# Antibody Fv against a CesT family type III secretion system chaperone

Target sequence: MNAQFEYLVKQVLLAIGLELEPTPEGLYIMEVDGKLDIYLSCHEEKWVLLYCELGEVNDESKILAATNLFGKEWPAHIIGQYEEKIIFWSQHCLDSLTPVELKSWLERFIQDAEGQLSELLAFDIGE

Starting Fv, numbered sequentially along each chain: VH: QVQLQESGAELMKPGASVKLSCKTSGYNFTSSKIEWLKQRPGHGLEWVGEIFPGTGTTKYNEKFKGRATFTADTSSNMAYMQLSSLTTEDSAIYYCARGSVNRLRGLKYWGQGTSVTVSS VL: DIVMTQSPSSLSVSAGEKVTLSCKSSQSLSSDLPPLSYLAWYQQKPGQAPKLLIYGASVRASGVPDRFTGSGSGTDFTLTISSVQAEDLAVYYCQNRKYNPYTFGAGTKLELK

Predicted starting complex, target first:
């Protein structure tokens, strides 16, 4: 496990009052409202990755583009398909990421993931 | 506190149908799946299938397709399983359990089980 | 259907011993995202519903004692109990969580001598 990554995550967990141990593989799994699992990991000692599964692909599923486009907020959040799953994900460089930025990014990612899940559960409904 | 309360034991004749209920509380019923499981003595656990009450979407183990039917009533937070054309091989304990959208998660919350006995 | 093969079918041990239970799947349960296998372990005591111990092959469910450790990936999985206690007497099941139908193994019965 990368020491800088572990430090960043522990600072954020302390700030939000959450006690959480990583898996043996170095993955943090944060349960949100019993319906979403947010994964936080470090990839190739360079990238911090946030992602979650929003559901399974069916024949009528569509993949939508990123929700944070054209200079709204960084990092961008992306919807994709992998292994017949709808994946909502985002990444940031480890080197330039501070605990304050990670906390803000995590909070925005959770909010956006919940919004995407709500849209996927709705049909033929105006808001 | 998440709770799943199942209906009481059933004594049935071959060829009949039975409808089992699962009353849920302590969580948002429309945001999680209900999975149904069968346990016969000496045969372990079998997954019967699932329903997602938020959309009404169902999935069945092919062994039970055509005989098992899942429904949900979101106004009362009740899930139901109907099993038709009963045989003595359907004698088992039936569980309902709360499943997650994330299939990686196992089944953390279970009902107490309903015993179904089918005898001639 | 994915066949889940557990071994041994039963096991008798003394309190305090380390126990390793095997579960093998007929197809890989691995994923790249998350980098975990879709495998759950349950403990079932007589007259009770199963209790979730491990998900993702290696992640302890909340409230599960540290003596329970899940490991393995792909098709070969183990549940290890580092120091068996009297309360661990139960049948242990593994479950495929990747492919419909989400099949269980036949179980391993753990008994104390």
């Amino acid at each position: 496990m990368n020491a800088q990554f572990e430090y960043l995550v522990k600072q954020v967990l302390l700030a939000i009052g959450l006690e959480l141990e990583p898996t043996p593989e170095g993955l943090y799994i944060m349960e949100v409202d019993g319906k979403l699992d947010i994964y936080l990991s470090c990839h190739e000692e360079k990238w911090v990755l946030l992602y979650c599964e929003l559901g399974e692909v069916n024949d009528e599923s569509k993949i939508l583009a990123a929700t944070n486009l054209f200079g709204k907020e960084w990092p961008a959040h992306i919807i994709g398909q992998y292994e017949e799953k709808i994946i909502f994900w985002s990444q940031h460089c480890l080197d330039s990421l501070t605990p304050v930025e990670l906390k803000s990014w995590l909070e925005r990612f959770i909010q956006d993931a919940e919004g995407q899940l709500s849209e996927l559960l709705a049909f033929d409904i105006g808001e | 506190q998440v709770q799943l309360q199942e209906s009481g034991a059933e004594l049935m004749k071959p060829g009949a149908s039975v409808k089992l209920s699962c009353k849920t509380s302590g969580y948002n019923f429309t945001s999680s799946k209900i999975e149904w499981l069968k346990q016969r003595p000496g045969h372990g656990l079998e997954w019967v299938g699932e329903i997602f009450p938020g959309t009404g979407t169902t999935k069945y183990n092919e062994k039970f397709k055509g005989r098992a039917t899942f429904t949900a009533d979101t106004s009362s937070n009740m899930a139901y399983m109907q099993l038709s054309s009963l045989t003595t091989e359907d004698s088992a304990i039936y569980y309902c359990a709360r499943g997650s959208v994330n299939r990686l998660r196992g089944l953390k919350y279970w009902g107490q089980g309903t015993s179904v006995t089918v005898s001639s | 259907d994915i066949v889940m093969t557990q071994s041994p079918s039963s096991l008798s041990v003394s309190a305090g011993e380390k126990v390793t239970l095997s579960c093998k799947s007929s197809q890989s349960l691995s994923s790249d995202l998350p980098p975990l296998s879709y495998l759950a372990w349950y403990q079932q005591k007589p007259g009770q519903a199963p209790k979730l111990l491990i998900y993702g092959a290696s992640v302890r469910a909340s409230g599960v004692p540290d003596r329970f450790t899940g490991s393995g990936s792909g098709t070969d999985f183990t549940l290890t109990i580092s120091s068996v206690q009297a309360e661990d007497l139960a049948v242990y099941y593994c479950q495929n969580r990747k492919y419909n139908p989400y099949t269980f193994g036949a179980g391993t019965k753990l008994e104390l001598k």

All structures and binding effects here were computed, and none was measured.

## Light-chain CDRs and the heavy-chain rim

The first variant paired light P34S with light L36V and ranked far lower than the starting design. In CDR-L1, Pro34 had rested against target Tyr39 and Tyr51, and Leu36 against target Glu25 and Leu27. The edited Fv could not be placed reliably on the target, so its contacts were unknown. Lost nonpolar surface or a looser loop may have been responsible, but neither edit could be singled out.

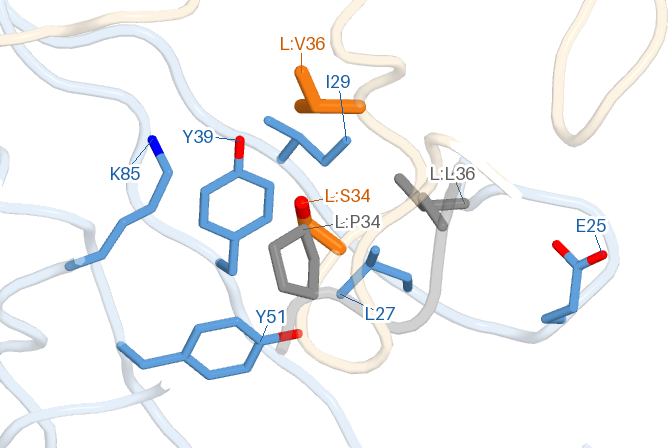
Light P34S and L36V near target Glu25, Leu27, Tyr39 and Tyr51, with old side chains gray, new ones orange and target residues blue. These views use one predicted model apiece and draw its polar contacts as dashes; the text follows the consensus of the predictions, so the two can differ.

With light S58K, predicted binding was essentially unchanged. The CDR-L2 serine's hydrogen bond to target Glu25 became a salt bridge, which may have gained little over the polar contact it replaced. The starting design remained the current lead.

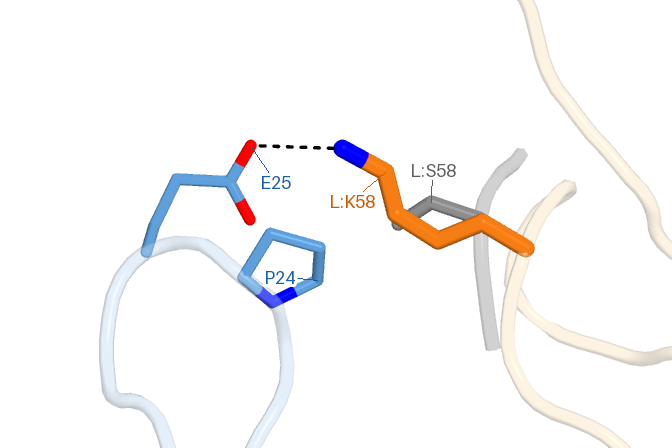
Light S58K beside target Pro24 and Glu25.

Heavy N28D and T57N together ranked higher and were carried forward. Neither original residue had touched the target consistently. Asp28 in CDR-H1 now formed a salt bridge with target Lys35, while Asn57 in CDR-H2 only grazed target Asn58 and Asp124. The new charge pair was a plausible explanation, although the edits were not tested separately.

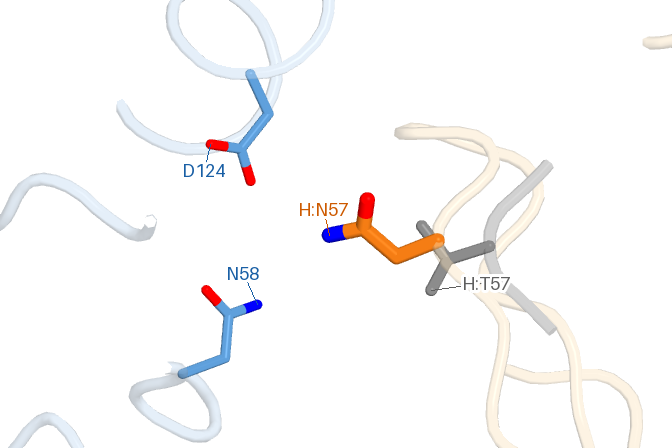
Heavy T57N near target Asn58 and Asp124.

Light Y38W was predicted to be harmful and was dropped. The CDR-L1 tyrosine had hydrogen-bonded to target Lys85, whereas tryptophan, which has no hydroxyl, made only faint contact. Light Ser31 and Asp32 also lost contacts with target Glu83 and Tyr82, despite new packing elsewhere on target Pro24 and Leu27. This suggested that the larger ring had shifted the loop.

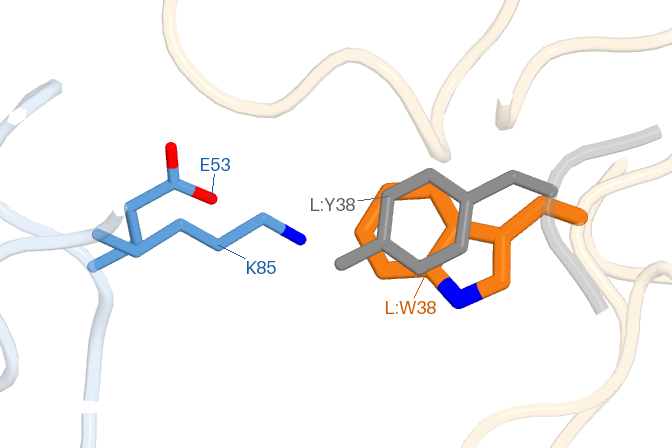
Light Y38W with target Glu53 and Lys85.

The light L33D variant was expected to be a weaker binder than the current lead. Leucine had nestled against target Tyr51 and Tyr82, with a backbone hydrogen bond to target Lys85. Aspartate hardly reached either ring and lost that bond. A short, charged side chain was probably a poor match for this aromatic patch, and leucine was retained.

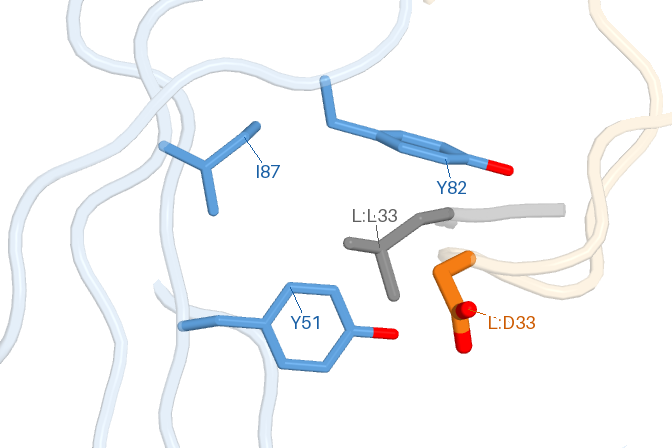
Light L33D among target Tyr51, Tyr82 and Ile87.

## Heavy-chain loops along target Glu31 to Asp37

Heavy S100R improved predicted binding and became part of the current lead. The CDR-H3 serine had merely brushed target Lys35 and Asp37. Arginine lay against target Glu31, formed salt bridges with it and Asp37, and hydrogen-bonded to the target backbone at Gly34. Its reach and hydrogen-bond donors appeared to suit this acidic stretch, outweighing a few contacts lost elsewhere. Heavy Val101 also settled against target Glu53.

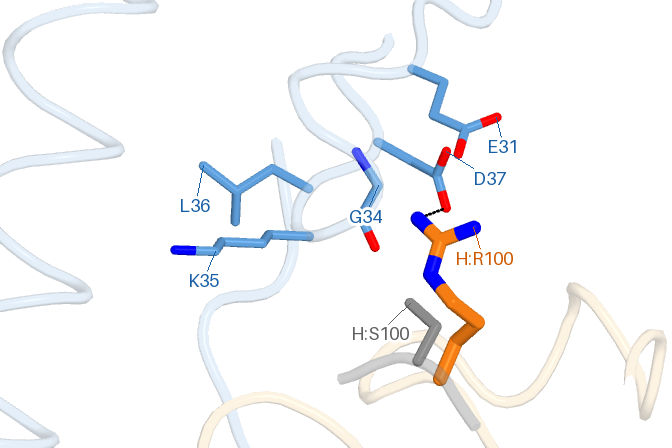
Heavy S100R with target Glu31, Gly34, Lys35 and Asp37.

Combining heavy S31D with light Y55A reduced predicted binding, so neither was kept. Heavy Asp31 preserved the serine's packing against target Lys35 and added a salt bridge, but heavy Asp28 lost its own hold on that lysine, as though the acids competed for one partner. In the light framework, alanine gave up the tyrosine's marginal contact with target Ile29. Either edit could have caused the decline.

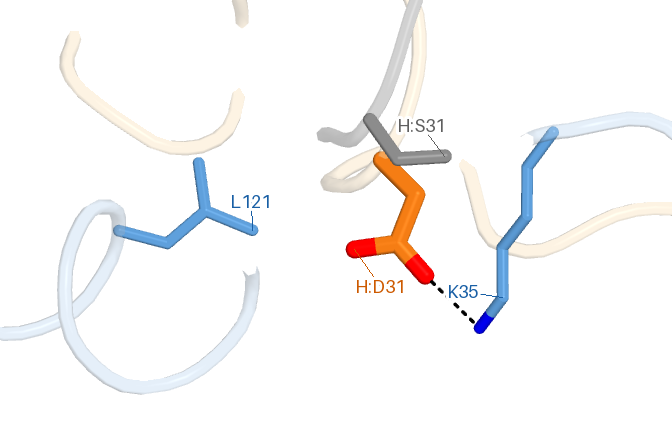
Heavy S31D near target Lys35 and Leu121.

A variant carrying heavy R100P and light L33G ranked far below the current lead. Proline kept none of the arginine's contacts with target Glu31, Gly34 and Asp37. Glycine reduced the leucine's packing against target Tyr51 and Tyr82 to a glancing touch on Tyr51. Stripping two separate patches at once probably explained the size of the drop.

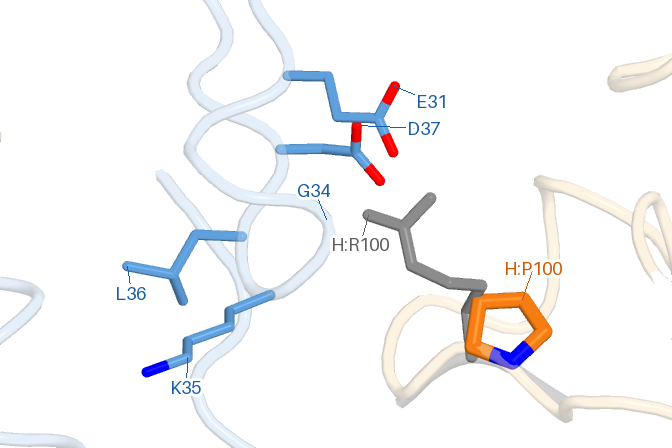
Heavy R100P with target Glu31, Gly34 and Asp37.

## Nonpolar contacts at target Tyr39 and Leu121

Light P34M ranked lower and was set aside. Proline had touched target Tyr39, while methionine spread across target Leu27, Tyr39, Leu49 and Tyr51, so the contacts did not explain the result. Proline's rigid ring may have held CDR-L1 in shape, which would also fit the earlier variant containing P34S.

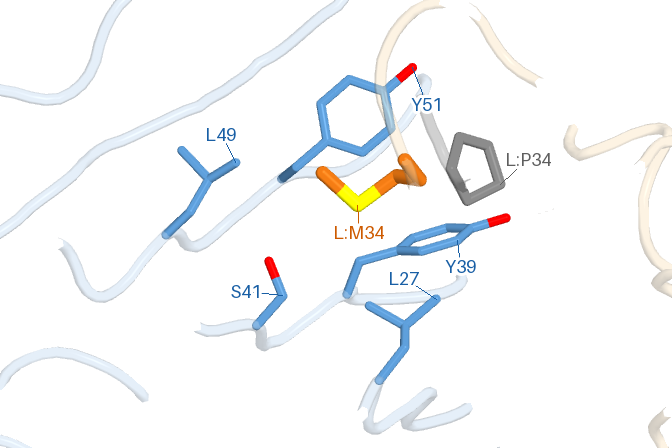
Light P34M among target Leu27, Tyr39, Leu49 and Tyr51.

Heavy F52I was predicted to be harmless, but offered no gain and was not adopted. The CDR-H2 phenylalanine had leaned on target Leu121, which isoleucine scarcely reached. Heavy Thr55 picked up contact with that leucine, perhaps compensating.

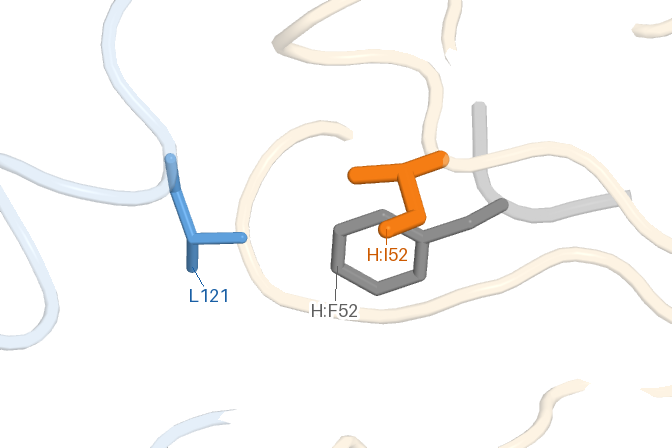
Heavy F52I beside target Leu121.

## CDR-H3, CDR-H1 and the edge of CDR-L1

Heavy R100N with heavy N102S ranked about level with the current lead, which stayed in place. Asn100 lacked the arginine's salt bridges but hydrogen-bonded to target Asp37 and sat against target Lys35 and Leu36. Ser102 kept the hydrogen bond to target Tyr39 and traded the one to Asp37 for packing. Heavy Asp28 lost its salt bridge, while heavy Arg98 gained contacts with target Asp33 and Gly34. In this pairing, neutral polar contacts seemed able to stand in for charged ones.

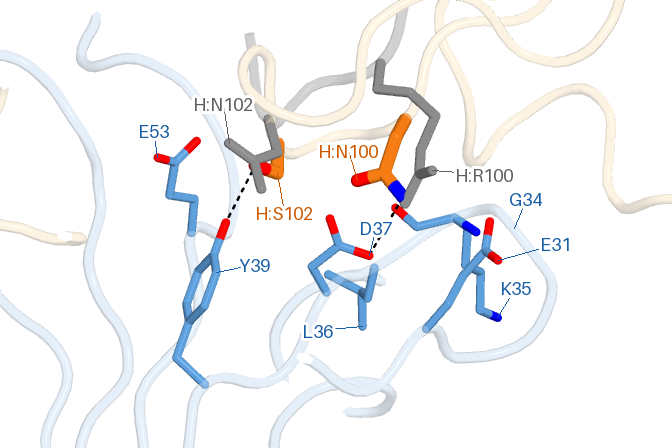
Heavy R100N and N102S with target Glu31, Lys35, Leu36, Asp37 and Tyr39.

Heavy S31T and light S31F left predicted binding about the same and were not kept. The heavy-chain residue switched from target Lys35 to Leu121. The light-chain serine had skimmed target Tyr82, whereas phenylalanine lay against target Glu83. Light Tyr38 lost its hydrogen bond to target Lys85, so gains and losses may have cancelled.

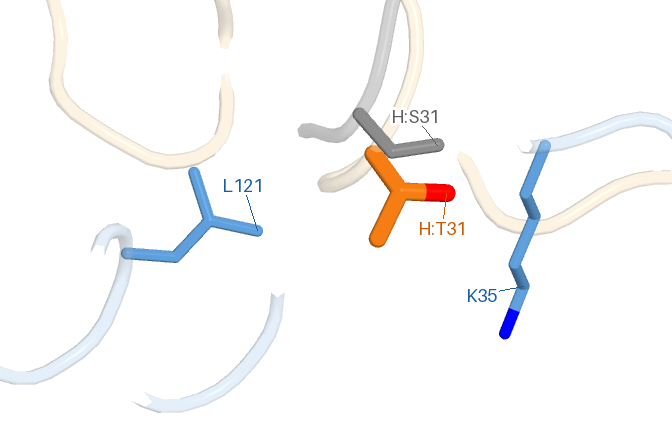
Heavy S31T near target Lys35 and Leu121.

The light D32E variant was expected to bind about as well as the current lead and did not replace it. Aspartate had been only loosely in touch with target Tyr82, and glutamate made a backbone hydrogen bond with it. The charge was conserved, and the extra length apparently mattered little.

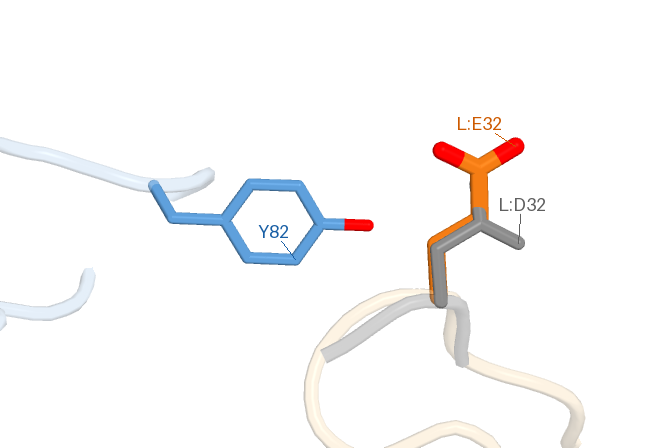
Light D32E beside target Tyr82.

Heavy S31A together with heavy V101I was expected to give a stronger binder, and both were kept. Alanine packed against target Lys35 as serine had. Valine had contacted target Glu53, while isoleucine also reached target Leu54 and Leu117, and neighboring heavy Asn102 gained packing against target Asp37. Fuller nonpolar contact between the target's strand and helix was a likely reason, though the alanine's share was not isolated.

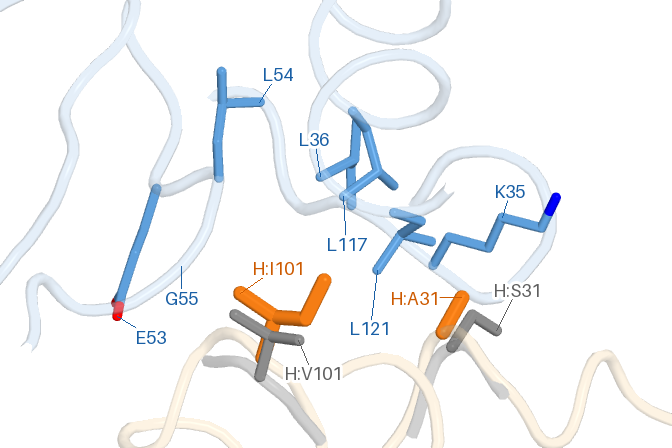
Heavy V101I and S31A with target Lys35, Glu53, Leu54 and Leu117.

## The whole interface

The best design carried heavy N28D, S31A, T57N, S100R and V101I, with the light chain unaltered. It ranked far higher than the start, and its interface was predicted with confidence.

Final Fv: VH: QVQLQESGAELMKPGASVKLSCKTSGYDFTASKIEWLKQRPGHGLEWVGEIFPGTGNTKYNEKFKGRATFTADTSSNMAYMQLSSLTTEDSAIYYCARGRINRLRGLKYWGQGTSVTVSS VL: DIVMTQSPSSLSVSAGEKVTLSCKSSQSLSSDLPPLSYLAWYQQKPGQAPKLLIYGASVRASGVPDRFTGSGSGTDFTLTISSVQAEDLAVYYCQNRKYNPYTFGAGTKLELK

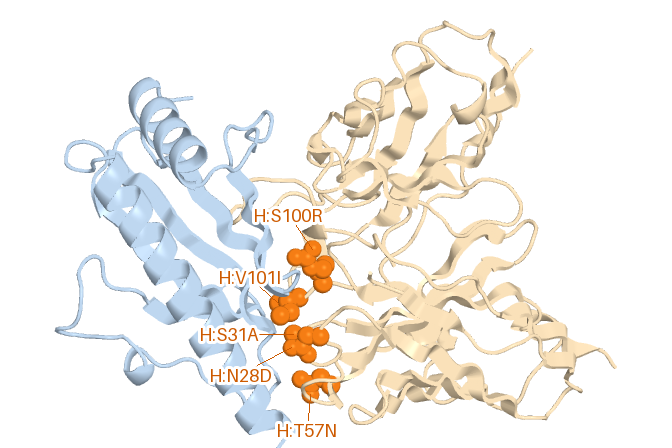
The final complex, with the target pale blue, the binder pale orange and side chains that differ from the start as orange spheres.

The predictions favored a heavy chain that met the target's acids with basic or hydrogen-bonding side chains. Heavy Arg100, Asn102 and Arg105 gathered around target Asp37, with Arg100 also reaching Glu31, while heavy Lys33, Lys59 and Arg103 paired with target Glu56. The preferred combinations also placed heavy Ile101 against target Leu54 and Leu117, and a single acid, heavy Asp28, at target Lys35 beside a small neutral residue at heavy position 31.

In the light chain, the predictions favored the original CDR-L1: nonpolar Leu33 and rigid Pro34 against the target's tyrosines, and Tyr38 near target Lys85. Heavy position 52 and light positions 32 and 58 tolerated the edits tried. The changes to avoid were an acid at light 33, replacing the proline at light 34 and a bulkier ring at light 38. On the evidence of paired edits only, proline at heavy 100, glycine at light 33, a second acid facing target Lys35 and smaller residues at light 36 or 55 were also disfavored.